# Fitting an antibody to a coral KH domain

The target is a K Homology domain-containing protein from Scleractinia, possibly one domain of a longer chain. Its site poses a mixed chemical problem: exposed hydrophobic side chains lie among polar groups and charges. An antibody Fv must cover the greasy parts while giving any polar group it buries a partner.

Target sequence: MEKGSDNGKKSKNGGKTRNTNDDLRRSTQEEACEFLPVAENHIGFIIGKKGSTVKQIQETSGAKISTQSEKGRIGFAIRGNERQRARAKELIHKKLVGSY

Starting heavy and light chains: VH: QVQLQQSDAELVKPGASVKISCKASGYDFDDSSMHWVKQKPEQGLEWIGYIDLRNGNTKYNEKFKGKATLTADKSSSTAYMQLNSLTSEDSAVYFCKMPPGGYWGQGTTLTVSS VL: DIVMTQSQKFMSTSLGNRVSVTCKASQNIDGLLAWFQQKPGQSPKTLIYSASYRHSGVPDRFTGSGSGTDFTLTINNVQSEDLAEYFCQQYVSTPYTFGGGTKLEIK

The predicted pose of the binder on its target:
């Protein structure tokens, strides 16, 4: 199940002081950082020539994306609110699907 | 869109060398890597290695170091795999493959016969 | 090397059924797994990448699931054209190893 353009990544929120709709809106606007592992040989494809592809993904999503290694794994650190991070991940996966 | 066209089947004698080509179209050739895969019916699929098409750097499965050499020519959008010191164990179908989306060439059958 | 195991080498089913092809990695592969379909006499075709994302043009009756070490390709509403061999491959670390394959026969 990977339907629902608005779902998926929400469980990143901590135990914050709560009210109903304000908590949800604040939760979706809170900045966080996620690590998305990718194969080493896919890094360059997502970055693109002179960083052009990753810059476009950042502009479109509003997220900040940098390369990062975690525990011997390479991938991308994705920073932004929940919507921005979800959009960035979608664009990265889309890049891995086909030709451009 | 993306198409990977490999060179024709080869019939060669033991000890010879062969160079298999893989021409890419519908894709920015130097924006990814090219992978090579060996398929024998009873041994399945084996990853041989890749060449980074941006800079020419290679990575090999240790099993194929010394056996396979990967190169590329940006001007013709063609990747190459040379196989040396051929034996009957090298008889297989060899595929080239692009990692984004996993596009595969049509395969090149190599028969090493004494 | 990461060993990819497809425990069922052969499977048989009928049109319209659901089948599940499994793939187990010898260690965590962070969801960096692809599924391929190879019909007789043809080159492989990518079905699924990143464990669960369908490649362009792949029917939605093919779904990928799993995480960690255990992965499943599910084919719903099996059609006659699904006669093929199915392979998994991890691409988390070199060498990028394949599973041994599962041949699907349709009665």
């Amino acid at each position: 199940m990977e339907k629902g353009s608005d779902n998926g990544k929400k469980s990143k929120n901590g135990g914050k002081t709560r009210n109903t709709n304000d908590d949800l809106r604040r939760s979706t606007q809170e900045e966080a950082c996620e690590f998305l592992p990718v194969a080493e040989n896919h890094i360059g494809f997502i970055i693109g020539k002179k960083g052009s592809t990753v810059k476009q993904i950042q502009e479109t999503s509003g997220a900040k994306i940098s390369t990062q290694s975690e525990k011997g794994r390479i991938g991308f650190a994705i920073r932004g609110n929940e919507r921005q991070r979800a959009r960035a991940k979608e664009l990265i996966h889309k890049k891995l699907v086909g030709s451009y | 869109q993306v198409q990977l066209q490999q060179s024709d089947a080869e019939l060669v004698k033991p000890g010879a060398s062969v160079k298999i080509s893989c021409k890419a179209s519908g894709y920015d050739f130097d924006d990814s890597s090219m992978h090579w895969v060996k398929q024998k019916p009873e041994q399945g699929l084996e990853w041989i290695g890749y060449i980074d098409l941006r800079n020419g750097n290679t990575k090999y499965n240790e099993k194929f170091k010394g056996k396979a050499t990967l190169t590329a020519d940006k001007s013709s959008s063609t990747a190459y795999m040379q196989l040396n010191s051929l034996t009957s164990e090298d008889s297989a179908v060899y595929f080239c493959k692009m990692p984004p989306g996993g596009y595969w060439g049509q395969g090149t059958t190599l028969t090493v016969s004494s | 090397d990461i060993v990819m195991t497809q425990s069922q080498k052969f499977m048989s089913t009928s049109l319209g059924n659901r089948v599940s092809v499994t793939c187990k990695a010898s260690q965590n592969i962070d969801g960096l797994l692809a599924w391929f379909q190879q019909k007789p006499g043809q080159s492989p075709k990518t079905l699924i990448y990143s464990a669960s994302y369908r490649h362009s043009g792949v029917p939605d009756r093919f779904t990928g699931s799993g995480s960690g070490t255990d992965f499943t390709l599910t084919i719903n509403n099996v059609q006659s054209e699904d006669l093929a061999e199915y392979f998994c491959q991890q691409y988390v670390s070199t060498p990028y190893t394949f599973g041994g394959g599962t041949k699907l026969e349709i009665k």

Residues are numbered sequentially along each chain, not by an antibody scheme. All structures here are models, so every effect on binding is computed rather than measured. Each design mutates the working design, the best so far, and is compared with it.

## The periphery and target Phe45

What follows from light-chain Ile29Val, at a CDR-L1 residue with no steady target contact? Predicted binding is essentially unchanged, and the starting design stays. Valine makes no steady contact either. Heavy-chain Tyr27 and Pro100 lose their packing on target Phe45, and heavy-chain Gly101 its backbone hydrogen bond to target Leu96, at no evident cost.

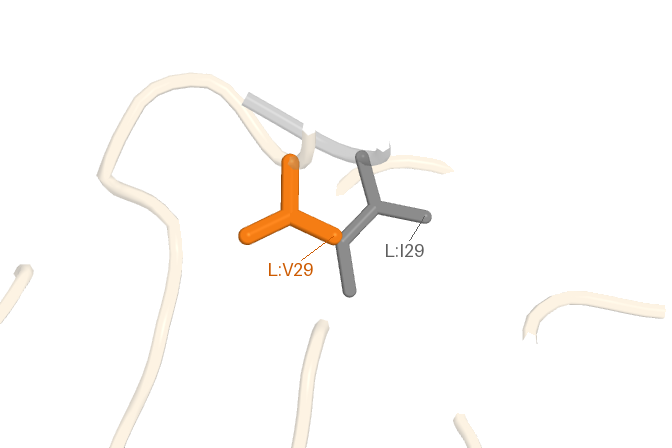
Light-chain Ile29Val has no target residue close enough to draw; close-ups show old side chains gray, new ones orange and target residues blue. The close-ups each come from a single predicted structure, whose polar contacts are dashed; a bond that most other predictions lack is treated as absent in the text.

How does heavy-chain Tyr27Met + light-chain Val92Pro fare, when the CDR-H1 tyrosine packs on target Phe45 and the CDR-L3 valine on target Arg73? The pair outperforms in silico and becomes the working design. Met27 has no steady contact, while Pro92 still lies against Arg73. Heavy-chain Pro100 gains packing on target His42, and light-chain Ser56 a backbone hydrogen bond to target Val97, though bonds to target His93 and Leu96 disappear. This comparison cannot credit either mutation alone.

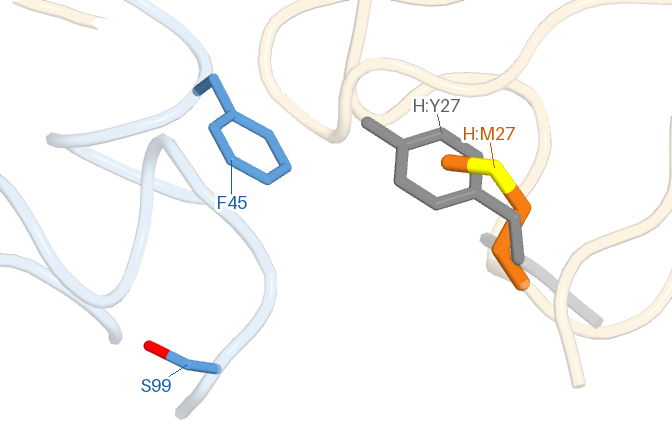
Heavy-chain Tyr27Met, with target Phe45 and Ser99.

What if heavy-chain Met27Tyr replaces that noncontacting methionine with the original ring? The design is expected to be a weaker binder and is dropped. Tyrosine only grazes target Phe45; light-chain Ser50 gains packing on target His93, but light-chain Ser56 loses its bond to target Val97. Methionine therefore helps when light-chain Pro92 is present, probably indirectly.

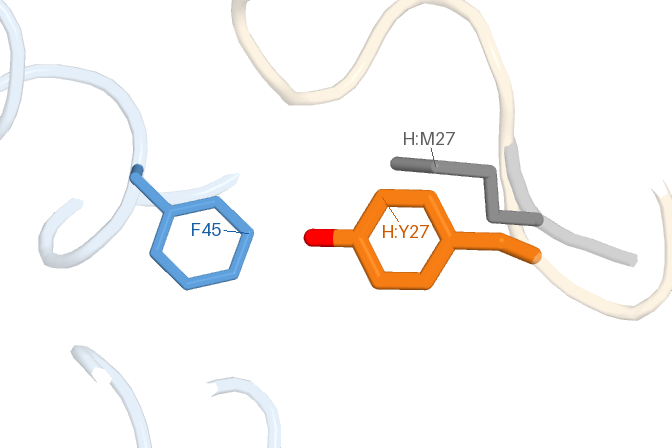
Heavy-chain Met27Tyr, with target Phe45.

What does heavy-chain Gly101Lys do in CDR-H3, where glycine just brushes target Leu96 and Val97? It is predicted to stabilize the complex greatly and is carried forward. Lysine packs on target Phe45, and light-chain Ser56 settles against target Gly98, although light-chain Ser50 loses a hydrogen bond to target His93. Lysine's long hydrocarbon stem plausibly covers the ring while its charge stays in water.

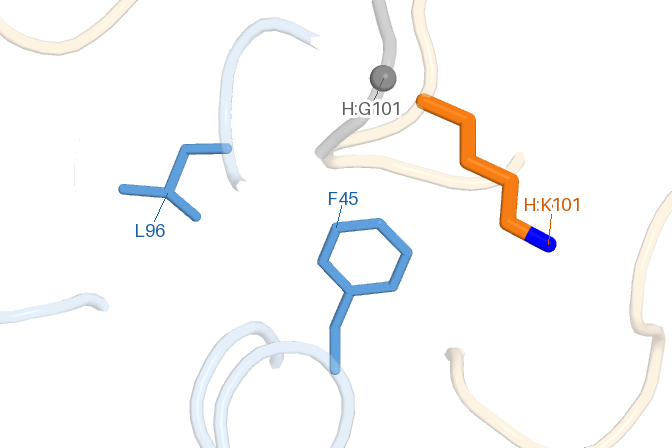
Heavy-chain Gly101Lys, with target Phe45 and Leu96.

Consider heavy-chain Asp31Asn: this CDR-H1 aspartate packs on target Phe45 and shares a backbone hydrogen bond with it, so what happens without its charge? The mutation is predicted to impair binding severely and is discarded. Asparagine only skims target Gly44, Phe45, Gly48 and Lys49, and the contact with target Gly98 goes. Since the shapes are similar, the negative charge may help position this loop near Lys49.

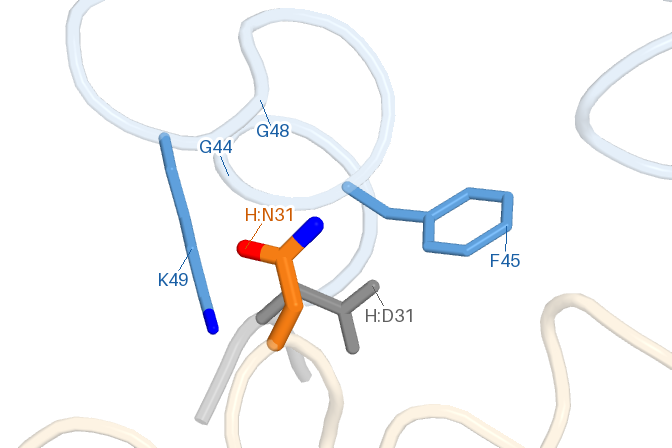
Heavy-chain Asp31Asn, with target Gly44, Phe45, Gly48 and Lys49.

## Around target Asn41 and His42

How does light-chain Tyr91Trp affect a CDR-L3 position that packs on target Ala39 and His42? It performs about equally in silico, so tyrosine stays. Tryptophan covers the same two residues, suggesting that the larger ring fits but adds little.

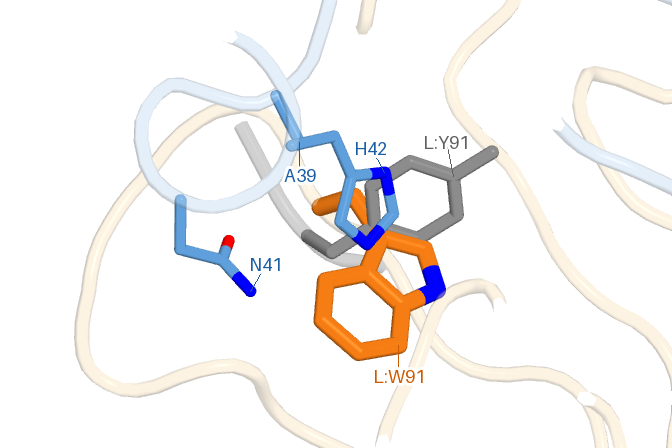
Light-chain Tyr91Trp, with target Ala39, Asn41 and His42.

In CDR-H2, a tyrosine rests on target Asn41; what comes of heavy-chain Tyr50Ser? This design underperforms in silico and is set aside. Serine makes no steady contact. It keeps a hydroxyl but is presumably too short to replace the ring against the asparagine.

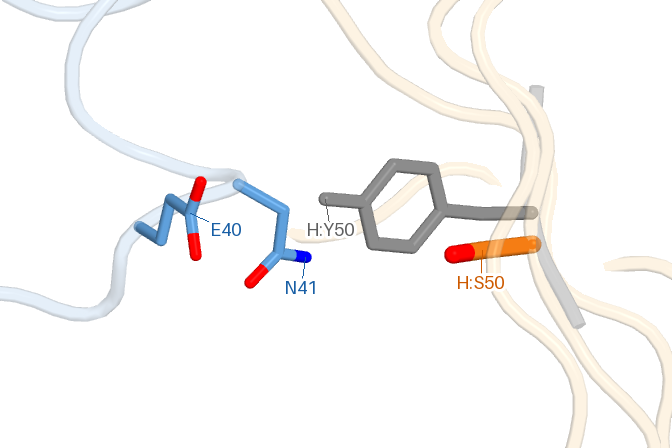
Heavy-chain Tyr50Ser, with target Glu40 and Asn41.

What about heavy-chain Ser33Lys, where the CDR-H1 serine now touches target Asn41 only lightly? A much weaker binder is expected, and serine is retained. The complex cannot be modeled confidently, so there are no contacts to trust. A long, charged side chain may simply lack room here.

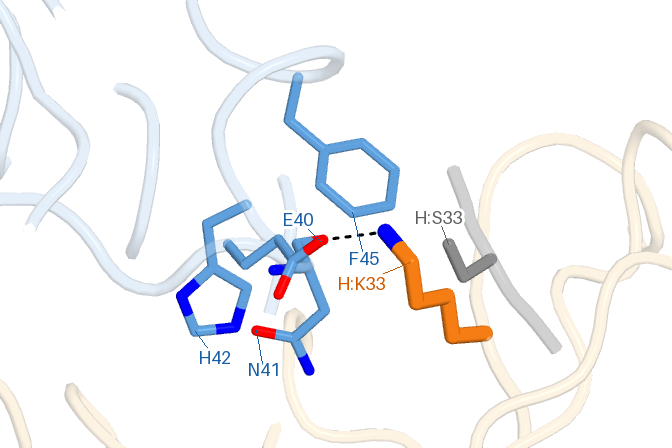
Heavy-chain Ser33Lys, with target Glu40, Asn41, His42 and Phe45.

## Target Val97 and the nearby Phe45 ring

Light-chain His55, in CDR-L2, packs on target Val97 and hydrogen-bonds to its backbone; what does His55Ala do? It is predicted to destabilize the complex sharply and is not kept. Alanine scarcely reaches Val97, and a regained bond from light-chain Ser50 to target His93 does not compensate. Histidine probably suits this helix end because one ring offers both a packing surface and a polar partner.

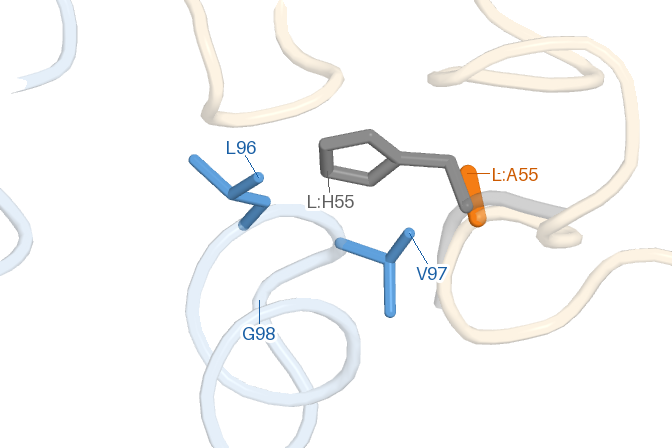
Light-chain His55Ala, with target Leu96, Val97 and Gly98.

How does heavy-chain Lys101Thr compare, given that the lysine lies against target Phe45? It underperforms badly in silico, so lysine remains. Threonine, like the earlier glycine, merely brushes target Leu96 and Val97. The binder shifts, gaining packing on target His93 but losing hydrogen bonds to target Arg73 and Val97 and contact with Gly98. Both shorter residues miss Phe45, which suggests that reach matters.

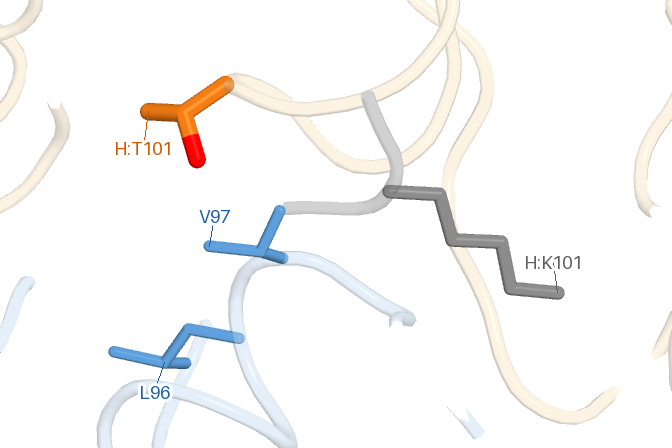
Heavy-chain Lys101Thr, with target Leu96 and Val97 and the old binder laid onto the new pose.

What results from heavy-chain Ser32Tyr, at a CDR-H1 serine in faint contact with target Phe45? Predicted binding is strongly impaired, and the mutation is dropped. Tyrosine does pack on Phe45, and new contacts reach target Ser99 and Tyr100. However, heavy-chain Asp31 loses its packing on Phe45, light-chain Asp30 on target Arg73, and light-chain His55 on target Val97. The added bulk seems to displace more valuable interactions.

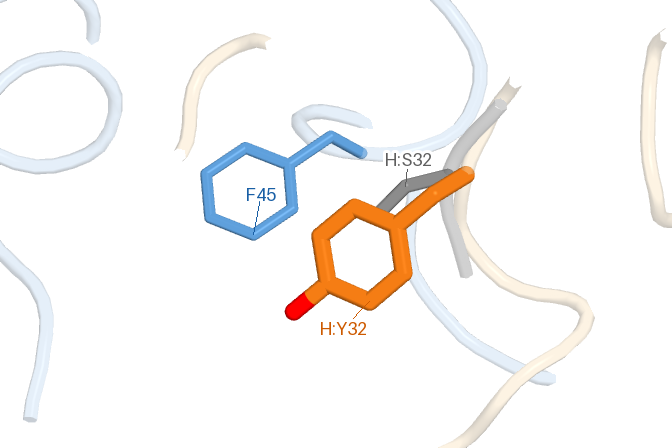
Heavy-chain Ser32Tyr, with target Phe45.

## The light-chain loops and the charged edges

In CDR-L1, Asp30 packs on target Pro37 and Arg73 and forms a salt bridge with the arginine, while Leu32 covers target Pro37 and Val38. What is the effect of light-chain Asp30Glu + Leu32Lys? The pair is predicted to destabilize the complex greatly and is discarded. No reliable pose emerges. Glutamate lengthens the acid and lysine brings charge to a nonpolar patch, but their effects cannot be separated.

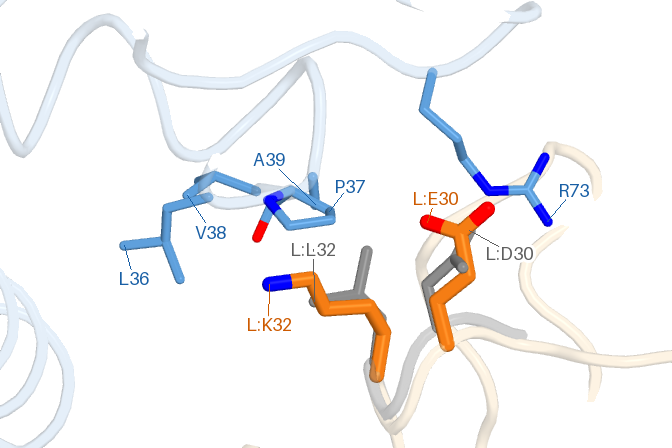
Light-chain Asp30Glu + Leu32Lys laid onto the earlier design's pose, with target Leu36, Pro37, Val38, Ala39 and Arg73.

What does light-chain Tyr96Phe change, where the CDR-L3 tyrosine now only grazes target Asn41? Expected binding is about the same, and the working design stands. Phenylalanine makes the same light contact, so the hydroxyl appears dispensable in this background.

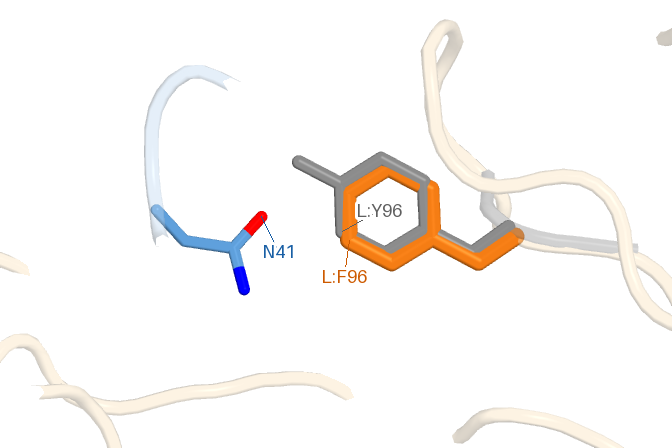
Light-chain Tyr96Phe, with target Asn41.

How does light-chain Leu32Arg fare, replacing only the leucine over target Pro37 and Val38? It is expected to be a far weaker binder, and leucine stays. Again the models give no dependable pose. Both designs with a long cation here fare poorly, consistent with a patch that prefers compact hydrocarbon, though Asp30Glu remains untested alone.

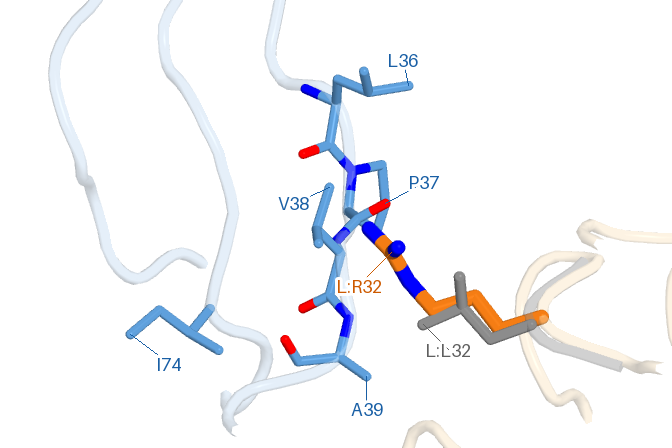
Light-chain Leu32Arg laid onto the earlier design's pose, with target Leu36, Pro37, Val38, Ala39 and Ile74.

What happens with light-chain Tyr91Thr, which removes the ring over target Ala39 and His42? The design underperforms by a wide margin in silico and is not adopted. Threonine just touches target Ala39 and Glu40, while light-chain Tyr49 picks up packing on His42. Since tryptophan is tolerated, the position seems to need a broad aromatic face.

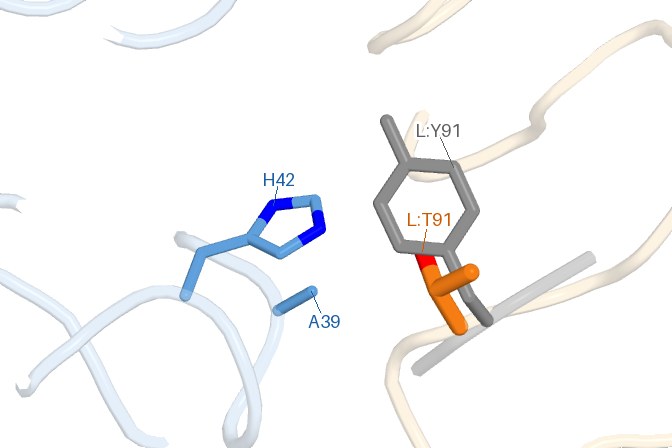
Light-chain Tyr91Thr, with target Ala39 and His42.

Heavy-chain Asp30, in CDR-H1, forms a salt bridge with target Lys49, and light-chain Arg54, in CDR-L2, brushes target Val97. What follows from heavy-chain Asp30Tyr + light-chain Arg54Trp? Together they are predicted to impair binding heavily, and neither is kept. Tyrosine packs on Lys49 without the charge pairing, tryptophan still hardly touches Val97, and contact with target Gly98 is lost. The missing salt bridge is a plausible cause, but neither mutation is isolated.

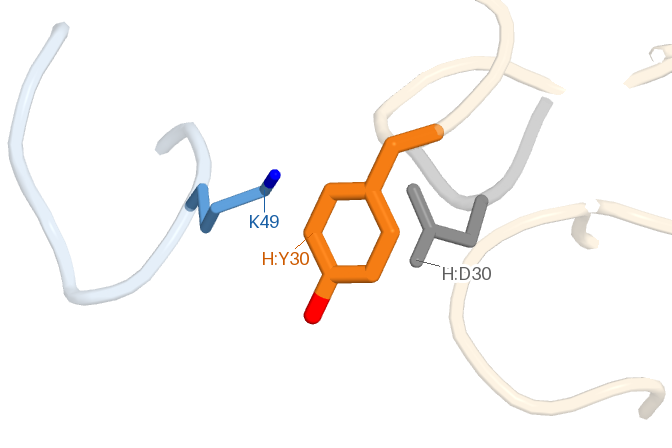
Heavy-chain Asp30Tyr, with target Lys49.

## The framework facing target Leu96 and Val97

What does light-chain Tyr49Ile do at a framework position now in loose contact with target His42, Leu96 and Val97? It is predicted to improve binding and joins the working design. Isoleucine packs on Leu96 and Val97. A compact, branched side chain likely nests between these aliphatic residues better than a flat ring.

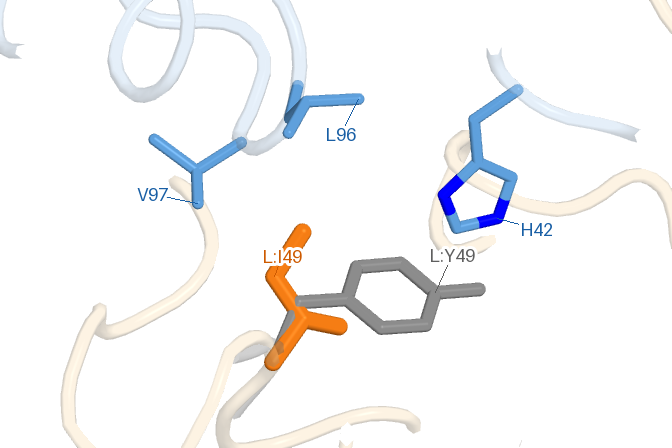
Light-chain Tyr49Ile, with target His42, Leu96 and Val97.

And light-chain Ile49Phe, exchanging that isoleucine against target Leu96 and Val97 for a ring without a hydroxyl? A much weaker binder is expected, so isoleucine remains. Phenylalanine packs on both residues and on target His93. Yet heavy-chain Pro100 loses its packing on Leu96, light-chain His55 its packing on Val97, and light-chain Ser56 its bond to Val97. Both aromatics trail isoleucine, suggesting that a ring crowds its neighbors.

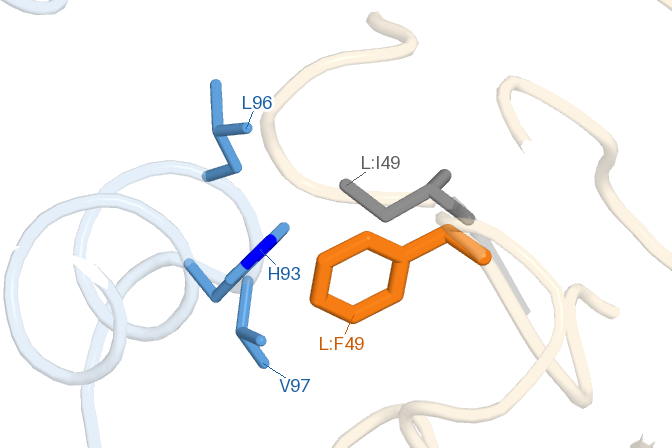
Light-chain Ile49Phe, with target His93, Leu96 and Val97.

## The resulting complex

The best design carries heavy-chain Tyr27Met + Gly101Lys and light-chain Tyr49Ile + Val92Pro. It far outperforms the start in silico, and its interface is modeled with confidence.

Final sequences: VH: QVQLQQSDAELVKPGASVKISCKASGMDFDDSSMHWVKQKPEQGLEWIGYIDLRNGNTKYNEKFKGKATLTADKSSSTAYMQLNSLTSEDSAVYFCKMPPKGYWGQGTTLTVSS VL: DIVMTQSQKFMSTSLGNRVSVTCKASQNIDGLLAWFQQKPGQSPKTLIISASYRHSGVPDRFTGSGSGTDFTLTINNVQSEDLAEYFCQQYPSTPYTFGGGTKLEIK

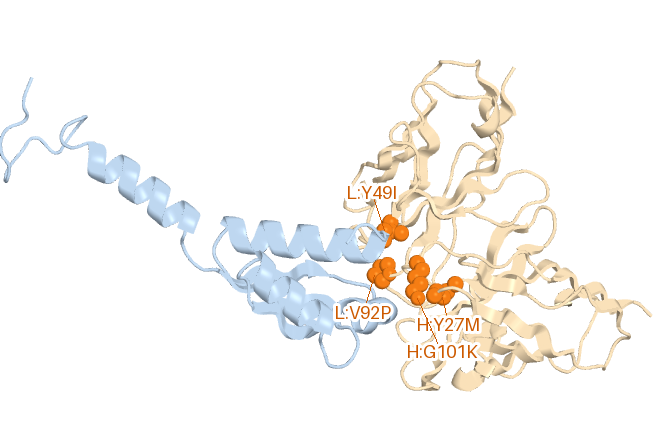
The whole final complex, with the target pale blue, the binder pale orange and side chains that differ from the start as orange spheres.

## What this target wants

At target Phe45, the predictions favor a long side chain from heavy-chain position 101, as lysine supplies, alongside heavy-chain Pro100 and Asp31. Methionine is preferred to tyrosine at heavy-chain 27, despite making no steady contact. Target Leu96 and Val97 suit branched, aliphatic light-chain Ile49, with light-chain His55 supplying both packing and a hydrogen bond.

Target Ala39 and His42 call for an aromatic at light-chain 91, and target Asn41 for the ring of heavy-chain Tyr50, with heavy-chain His35 as a hydrogen-bond partner. Target Pro37 and Val38 suit light-chain Leu32. At the edges, the best model pairs target Lys49 with heavy-chain Asp30, Arg73 with light-chain Asp30, and Glu40 with heavy-chain Lys59, though none of these salt bridges is tested alone.

The predictions disfavor bulk at heavy-chain 32 and 33, loss of charge at heavy-chain 31, long cations at light-chain 32, rings at light-chain 49, and short replacements for the main packing residues. An added contact can cost more than it gives when it dislodges its neighbors.